Side-chain replacements in a minibinder against an HPr domain

Our target is an HPr domain-containing protein from Lentisphaerota. The site we are looking at is largely helical, with hydrophobic side chains lying among serines and other polar residues.

Here is the target sequence: MLERKVVIRNQAGIHCRPSSMILMAAQEFPGCRFKVTSRNGDSDLTSILSLISLGLERGNEVTITADGAEEEAAMEKIAHLFSFEFDFPRE

And here is our starting minibinder, 93 residues long: DYERAANGALYLRPRSPDFFDRLEAAARRAARMSPARRRRVLRRLLRLLAREKARLAPLVPPGLGLQAAVVAFPDGRPPVMGFRAVRARRARQ

Predicted complex (target, then binder):
């Protein structure tokens, strides 16, 4: 089991599009369980709405756990996405 | 009432064009609530999502299920949150 703290860098936070990308990446590691913990609650990366409801904004810190098959590669990818600058604003 | 997304998957359009925008806004509002209230709101939103998936289910080919995802289109439209059809074993909420 791996644990890592990551700071959100995306200016618009973890809204719909970043949330979908993170969940898709988590599905690349089906033998690995994830948990993302914030001050507002946690998400196991299986529901896009639960991730959005954490209200993660730039500067917020989360703790990510990855446990299972390929957990090191999984953690590296998931942690990278949480700190990635996804957006230009839509529209 | 579906079309092919840029990645070759099928996109099924919600009946209300602002369906996902309204769910996202409600989820963002829930992030500012107490933990107990946040959980109640999230459960309601997931129920609404499940109801819309059930409404669309007759349009989905056998063996496939619906997954909420960001969908890109080959015609250059901006990507949107929507449903795509995926194999049922891999379609998770």
């Amino acid at each position: 089991m791996l644990e890592r703290k990551v700071v959100i860098r995306n200016q618009a936070g973890i809204h719909c599009r970043p949330s979908s990308m993170i969940l898709m990446a988590a599905q690349e590691f089906p033998g690995c369980r994830f948990k993302v913990t914030s001050r507002n609650g946690d998400s196991d990366l299986t529901s896009i709405l639960s991730l959005i409801s954490l209200g993660l904004e730039r500067g917020n810190e989360v703790t990510i756990t990855a446990d299972g098959a390929e957990e090191e590669a999984a953690m590296e990818k998931i942690a990278h996405l949480f700190s990635f600058e996804f957006d230009f604003p839509r529209e | 009432d579906y079309e092919r997304a840029a990645n070759g998957a099928l996109y099924l359009r919600p009946r209300s064009p602002d369906f996902f925008d309204r769910l996202e806004a409600a989820a963002r509002r829930a992030a500012r609530m107490s933990p107990a209230r946040r959980r109640r709101v999230l459960r309601r939103l997931l129920r609404l999502l499940a109801r819309e998936k059930a409404r669309l289910a007759p349009l989905v080919p056998p063996g496939l299920g619906l997954q909420a995802a960001v969908v890109a289109f080959p015609d250059g439209r901006p990507p949107v949150m929507g449903f795509r059809a995926v194999r049922a074993r891999r379609a998770r909420q």

All the structures and binding effects here are computed, not measured. Each design makes one replacement in the best binder so far, which we call the parent.

We begin in the binder's first helix. The sequence containing alanine 31 to threonine is predicted to bind more loosely. The alanine rests against target Ser53, whereas the variant cannot be placed reliably on the target. A branched side chain may be too bulky here.

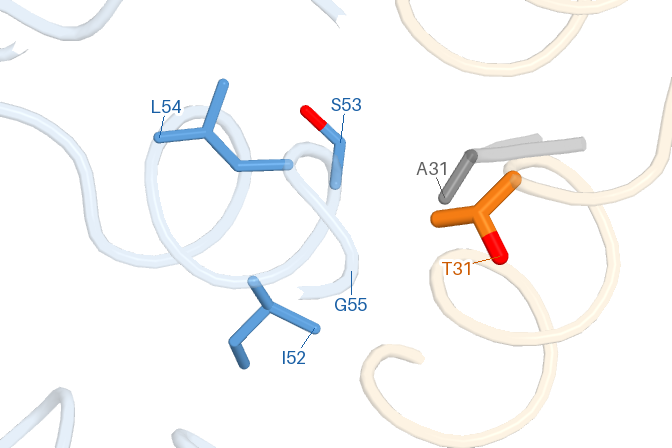
Alanine 31 to threonine, with the old side chain gray, the new one orange, and target Ile52, Ser53, Leu54 and Gly55 blue. Only one of the repeated predictions is pictured each time, with dashes for its possible hydrogen bonds; some don't hold up in repeat predictions, and the text doesn't count them.

It seems from the prediction that changing alanine 30 to valine makes binding weaker than the parent's. This alanine only grazes target Ser53, yet with valine no convincing complex emerges. So light a contact hardly explains the loss.

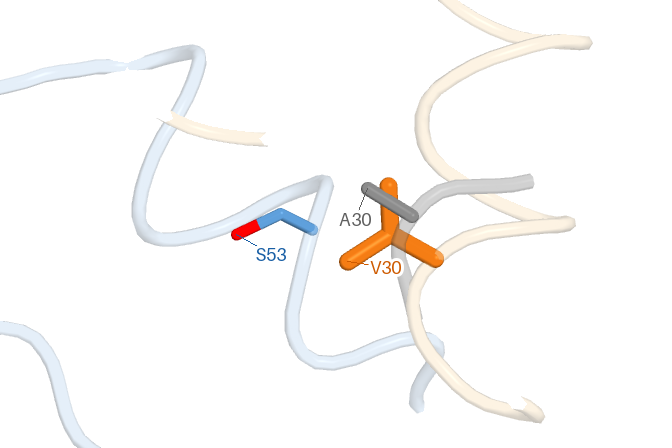
Alanine 30 to valine, beside target Ser53.

Carrying alanine 50 to glutamate, in its second helix, the binder is expected to bind like the parent. Neither side chain keeps in contact with the target, which probably explains the tolerance. We keep the alanine.

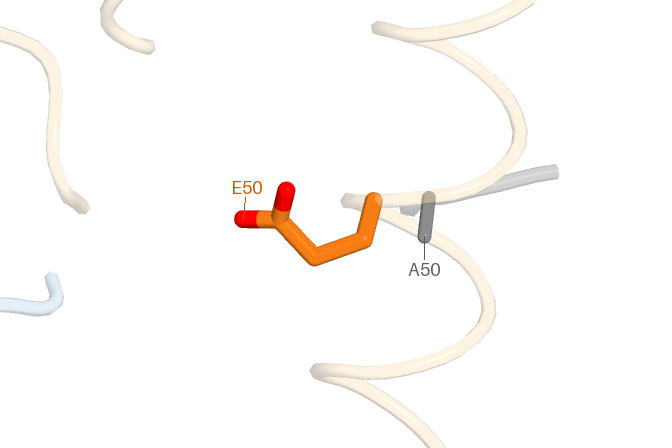
Alanine 50 to glutamate, with no target residue near enough to draw.

In our computational screen, leucine 42 to histidine is predicted to weaken binding. From the second helix, the leucine lies against target Leu49 and Ser50. The variant has no dependable placement, perhaps because a polar ring suits that surface poorly.

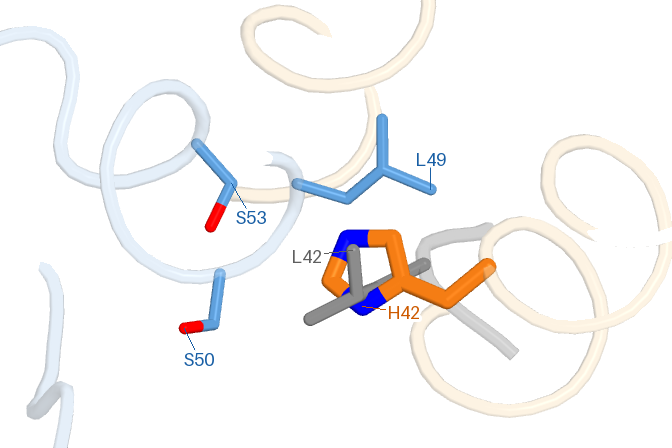
Leucine 42 to histidine, with target Leu49, Ser50 and Ser53.

With glutamine 93 to leucine, modelled binding falls short of the parent's. The glutamine ends the chain and just brushes target Thr46 and Ser47. With leucine the binding arrangement becomes uncertain, for reasons these contacts do not reveal.

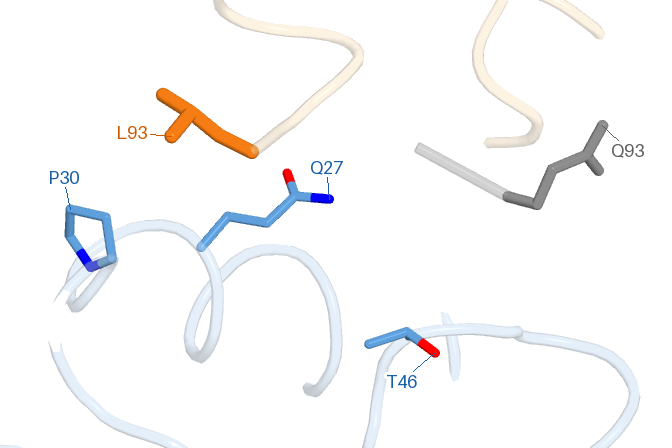
Glutamine 93 to leucine, laid onto the parent's pose, with target Gln27, Pro30 and Thr46.

Back in the first helix, the alanine 27 to glycine variant loses predicted affinity. The alanine's methyl group sits against target Ile52. Glycine removes that group and may loosen the helix, and no clear complex results.

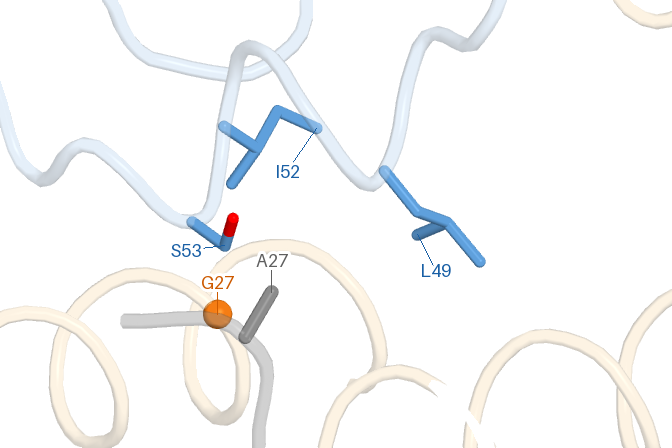
Alanine 27 to glycine, with target Leu49, Ile52 and Ser53.

The sequence containing alanine 27 to histidine is also predicted to bind more loosely, again without a reliable placement. Since shrinking and enlarging both hurt, the space beside target Ile52 seems suited to about a methyl group.

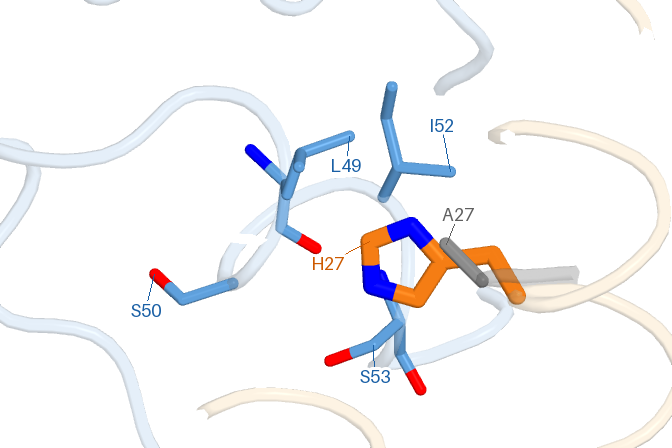
Alanine 27 to histidine, laid onto the parent's pose, with target Leu49, Ser50, Ile52 and Ser53.

The arginine 28 to alanine variant appears, as modelled, to bind less strongly than the parent. The arginine lightly touches target His15 and Ile52, and without it the binder's position is in doubt. Those faint contacts offer little explanation.

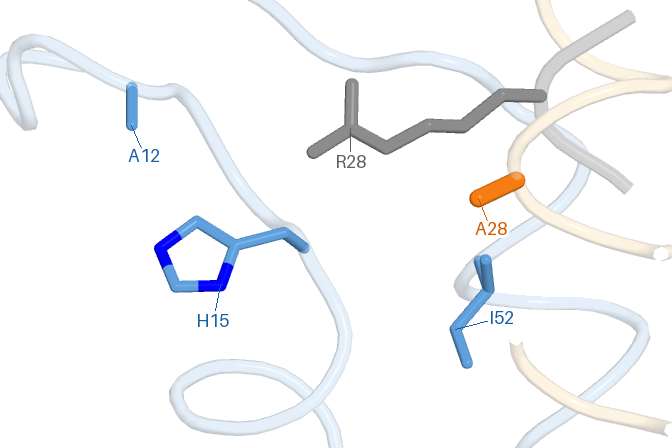
Arginine 28 to alanine, with target Ala12, His15 and Ile52.

Carrying leucine 46 to glutamate, the binder is predicted to bind better than the parent. The leucine, in the second helix, only skims target Ser47 and Leu49. Glutamate hydrogen-bonds to that serine and presses against Leu49, so the gain plausibly comes from giving a hydroxyl a partner while still offering some nonpolar surface. This design becomes the parent.

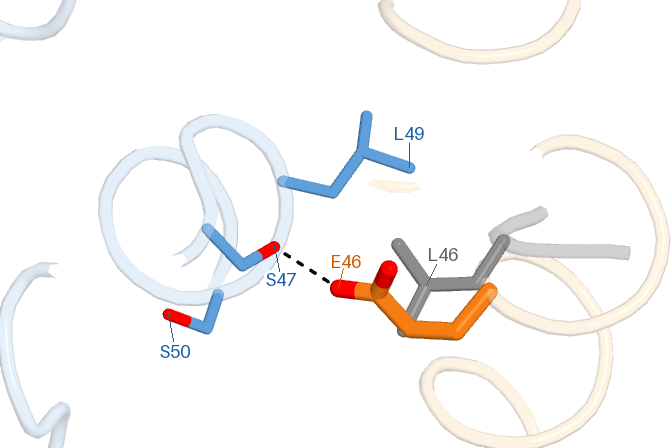
Leucine 46 to glutamate, with target Ser47, Leu49 and Ser50.

Methionine 81 to aspartate, in the binder's fourth strand, is computed to weaken binding greatly. The methionine nestles against target Cys16 and Ile48, while the short, charged aspartate holds no lasting contact. The binder shifts, bringing its own Leu49 against the target's Leu49. Meanwhile binder Gln67 loses its hydrogen bond to target Gln27, and binder Val70 loses both its packing and its backbone hydrogen bond with target Ser20. The methionine therefore looks like a hydrophobic anchor for the strands.

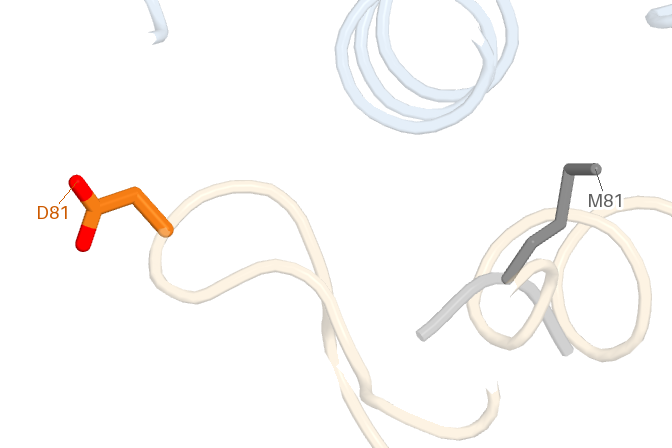
Methionine 81 to aspartate, with the parent laid onto the new pose and no target residue near enough to draw.

With glutamate 24 to glycine, predicted binding parallels the parent's. The glutamate, in the first helix, leans on target Cys16, whereas glycine scarcely reaches Cys16 and Ile52. Binder Val70 gains packing against target Arg17 but loses its backbone hydrogen bond to Ser20, and binder Arg38 and Leu42 lose contacts with target Ser50. These changes apparently cost little overall, and the parent stays.

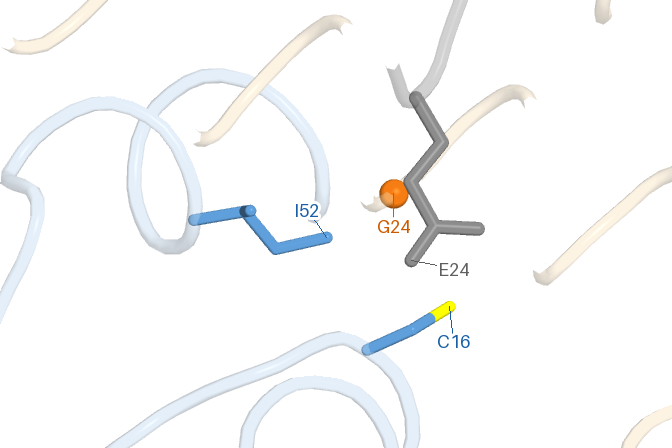
Glutamate 24 to glycine, with target Cys16 and Ile52.

The arginine 38 to phenylalanine variant suffers a large loss of predicted affinity. Reaching from the second helix, the arginine hydrogen-bonds to the backbone of target Asp42, Ser50 and Ser53. It also bonds to the Ser53 side chain and packs against that residue. Phenylalanine's ring cannot donate such bonds, which likely explains why no credible complex is found.

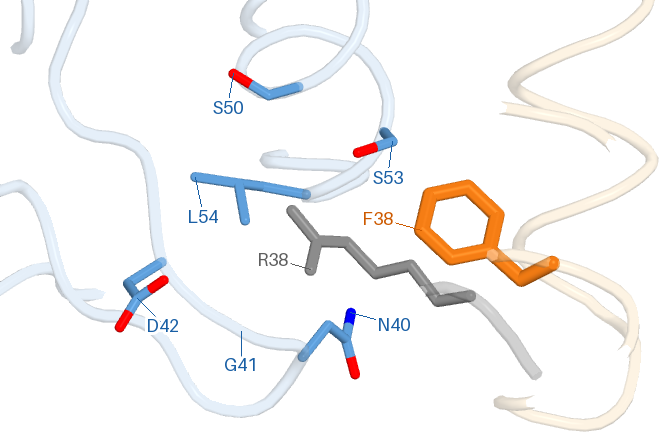
Arginine 38 to phenylalanine, with target residues including Asp42, Ser50 and Ser53.

The sequence containing alanine 91 to arginine is predicted to bind about as tightly as the parent. Neither residue engages the target consistently from this loop, so the added charge seems to matter little. We do not carry it forward.

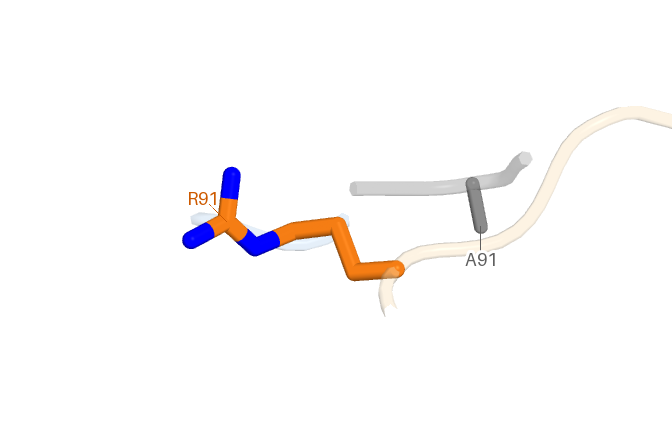
Alanine 91 to arginine, with the parent laid onto the new pose and no target residue near enough to draw.

It seems from the modelling that the alanine 69 to valine variant binds far more strongly than the parent. In the third strand, alanine makes only glancing contact with target Ser20 and Ile48. Valine packs against target Met24, and its branched shape also suits a strand. Both may contribute, and the gain comes even though binder Gln67 loses its hydrogen bond to target Gln27. This is the new parent, with Glu46 retained.

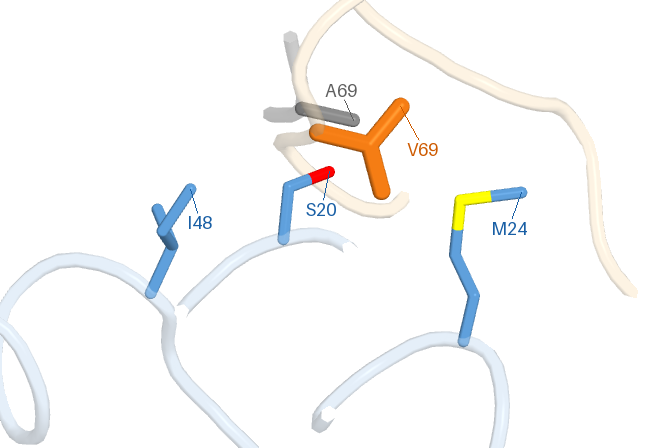
Alanine 69 to valine, with target Ser20, Met24 and Ile48.

Carrying arginine 38 to tyrosine, the binder is expected to bind far worse than the parent. The arginine's hydrogen bonds to target Asp42, Ser50 and Ser53 give way to an uncertain placement. Even with a hydroxyl, an aromatic ring apparently cannot stand in for arginine's flexible reach and spread of donors.

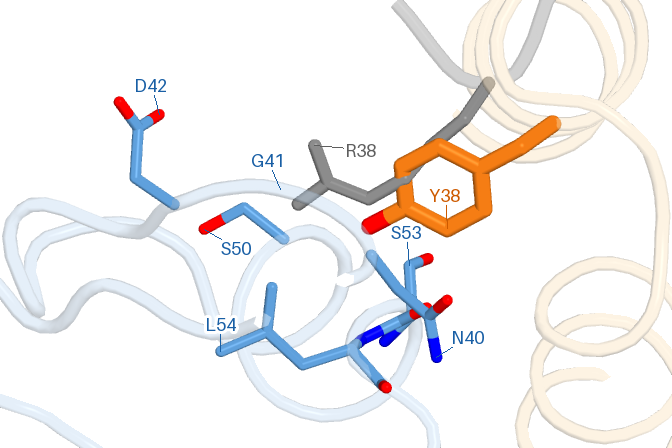
Arginine 38 to tyrosine, with target residues including Asp42, Ser50 and Ser53.

In our screen, leucine 42 to glutamate is predicted to weaken binding sharply. In this parent the leucine covers target Leu49, Ser50 and Ser53, while glutamate packs only against Ser53 and hydrogen-bonds to it. Binder Leu23 loses its packing with target Leu49, and binder Arg38 trades its bonds to the backbone of target Asp42 and Ser50 for the backbone of Asn40. New hydrogen bonds from binder Glu24 to the target's Cys16 backbone, and from binder Gln67 to target Gln27, do not compensate. Together with the histidine result, this suggests the position needs a hydrophobic side chain.

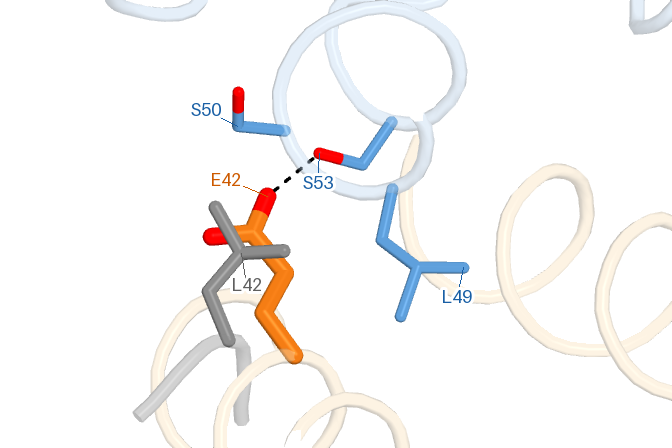
Leucine 42 to glutamate, with target Leu49, Ser50 and Ser53.

With arginine 87 to glutamate, computed binding falls far below the parent's. The arginine, in the fourth strand, merely brushes target Gln27, and glutamate makes no persistent contact. Binder Arg84 comes away from target Met24, while binder Gln67 regains its bond to Gln27. The charge reversal may unsettle this strand, but the contacts do not fully explain so large a loss.

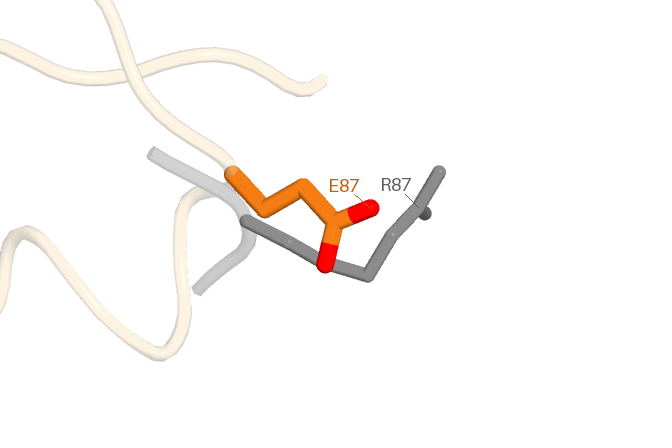
Arginine 87 to glutamate, with no target residue near enough to draw.

Our best design thus combines leucine 46 to glutamate with alanine 69 to valine. It is predicted to bind far better than the start, through a confidently modelled interface.

Here is its sequence: DYERAANGALYLRPRSPDFFDRLEAAARRAARMSPARRRRVLRRLERLLAREKARLAPLVPPGLGLQAVVVAFPDGRPPVMGFRAVRARRARQ

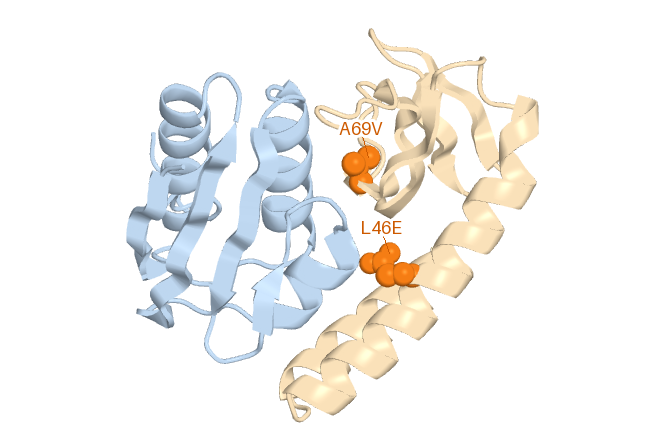
The final complex, with the target pale blue, the binder pale orange, and the changed side chains, Glu46 and Val69, as orange spheres.

So what does this target want? On the binder's second helix, the predictions favor Arg38 for hydrogen bonds to the target backbone, hydrophobic Leu42 against target Leu49, and an acceptor, Glu46, facing target Ser47. On the strands they favor nonpolar side chains, with Val69 against target Met24 and Met81 against target Cys16 and Ile48. On the first helix they favor small alanines at positions 27, 30 and 31, near target Ile52 and Ser53.

Binder positions 24, 50 and 91 tolerate the replacements tried, whereas Arg28, Arg87 and Gln93 are best kept despite their light contacts. The predictions argue against aromatic rings at 38, polar or charged residues at 42, aspartate at 81, glycine at 27, and extra bulk at those closely fitting alanines.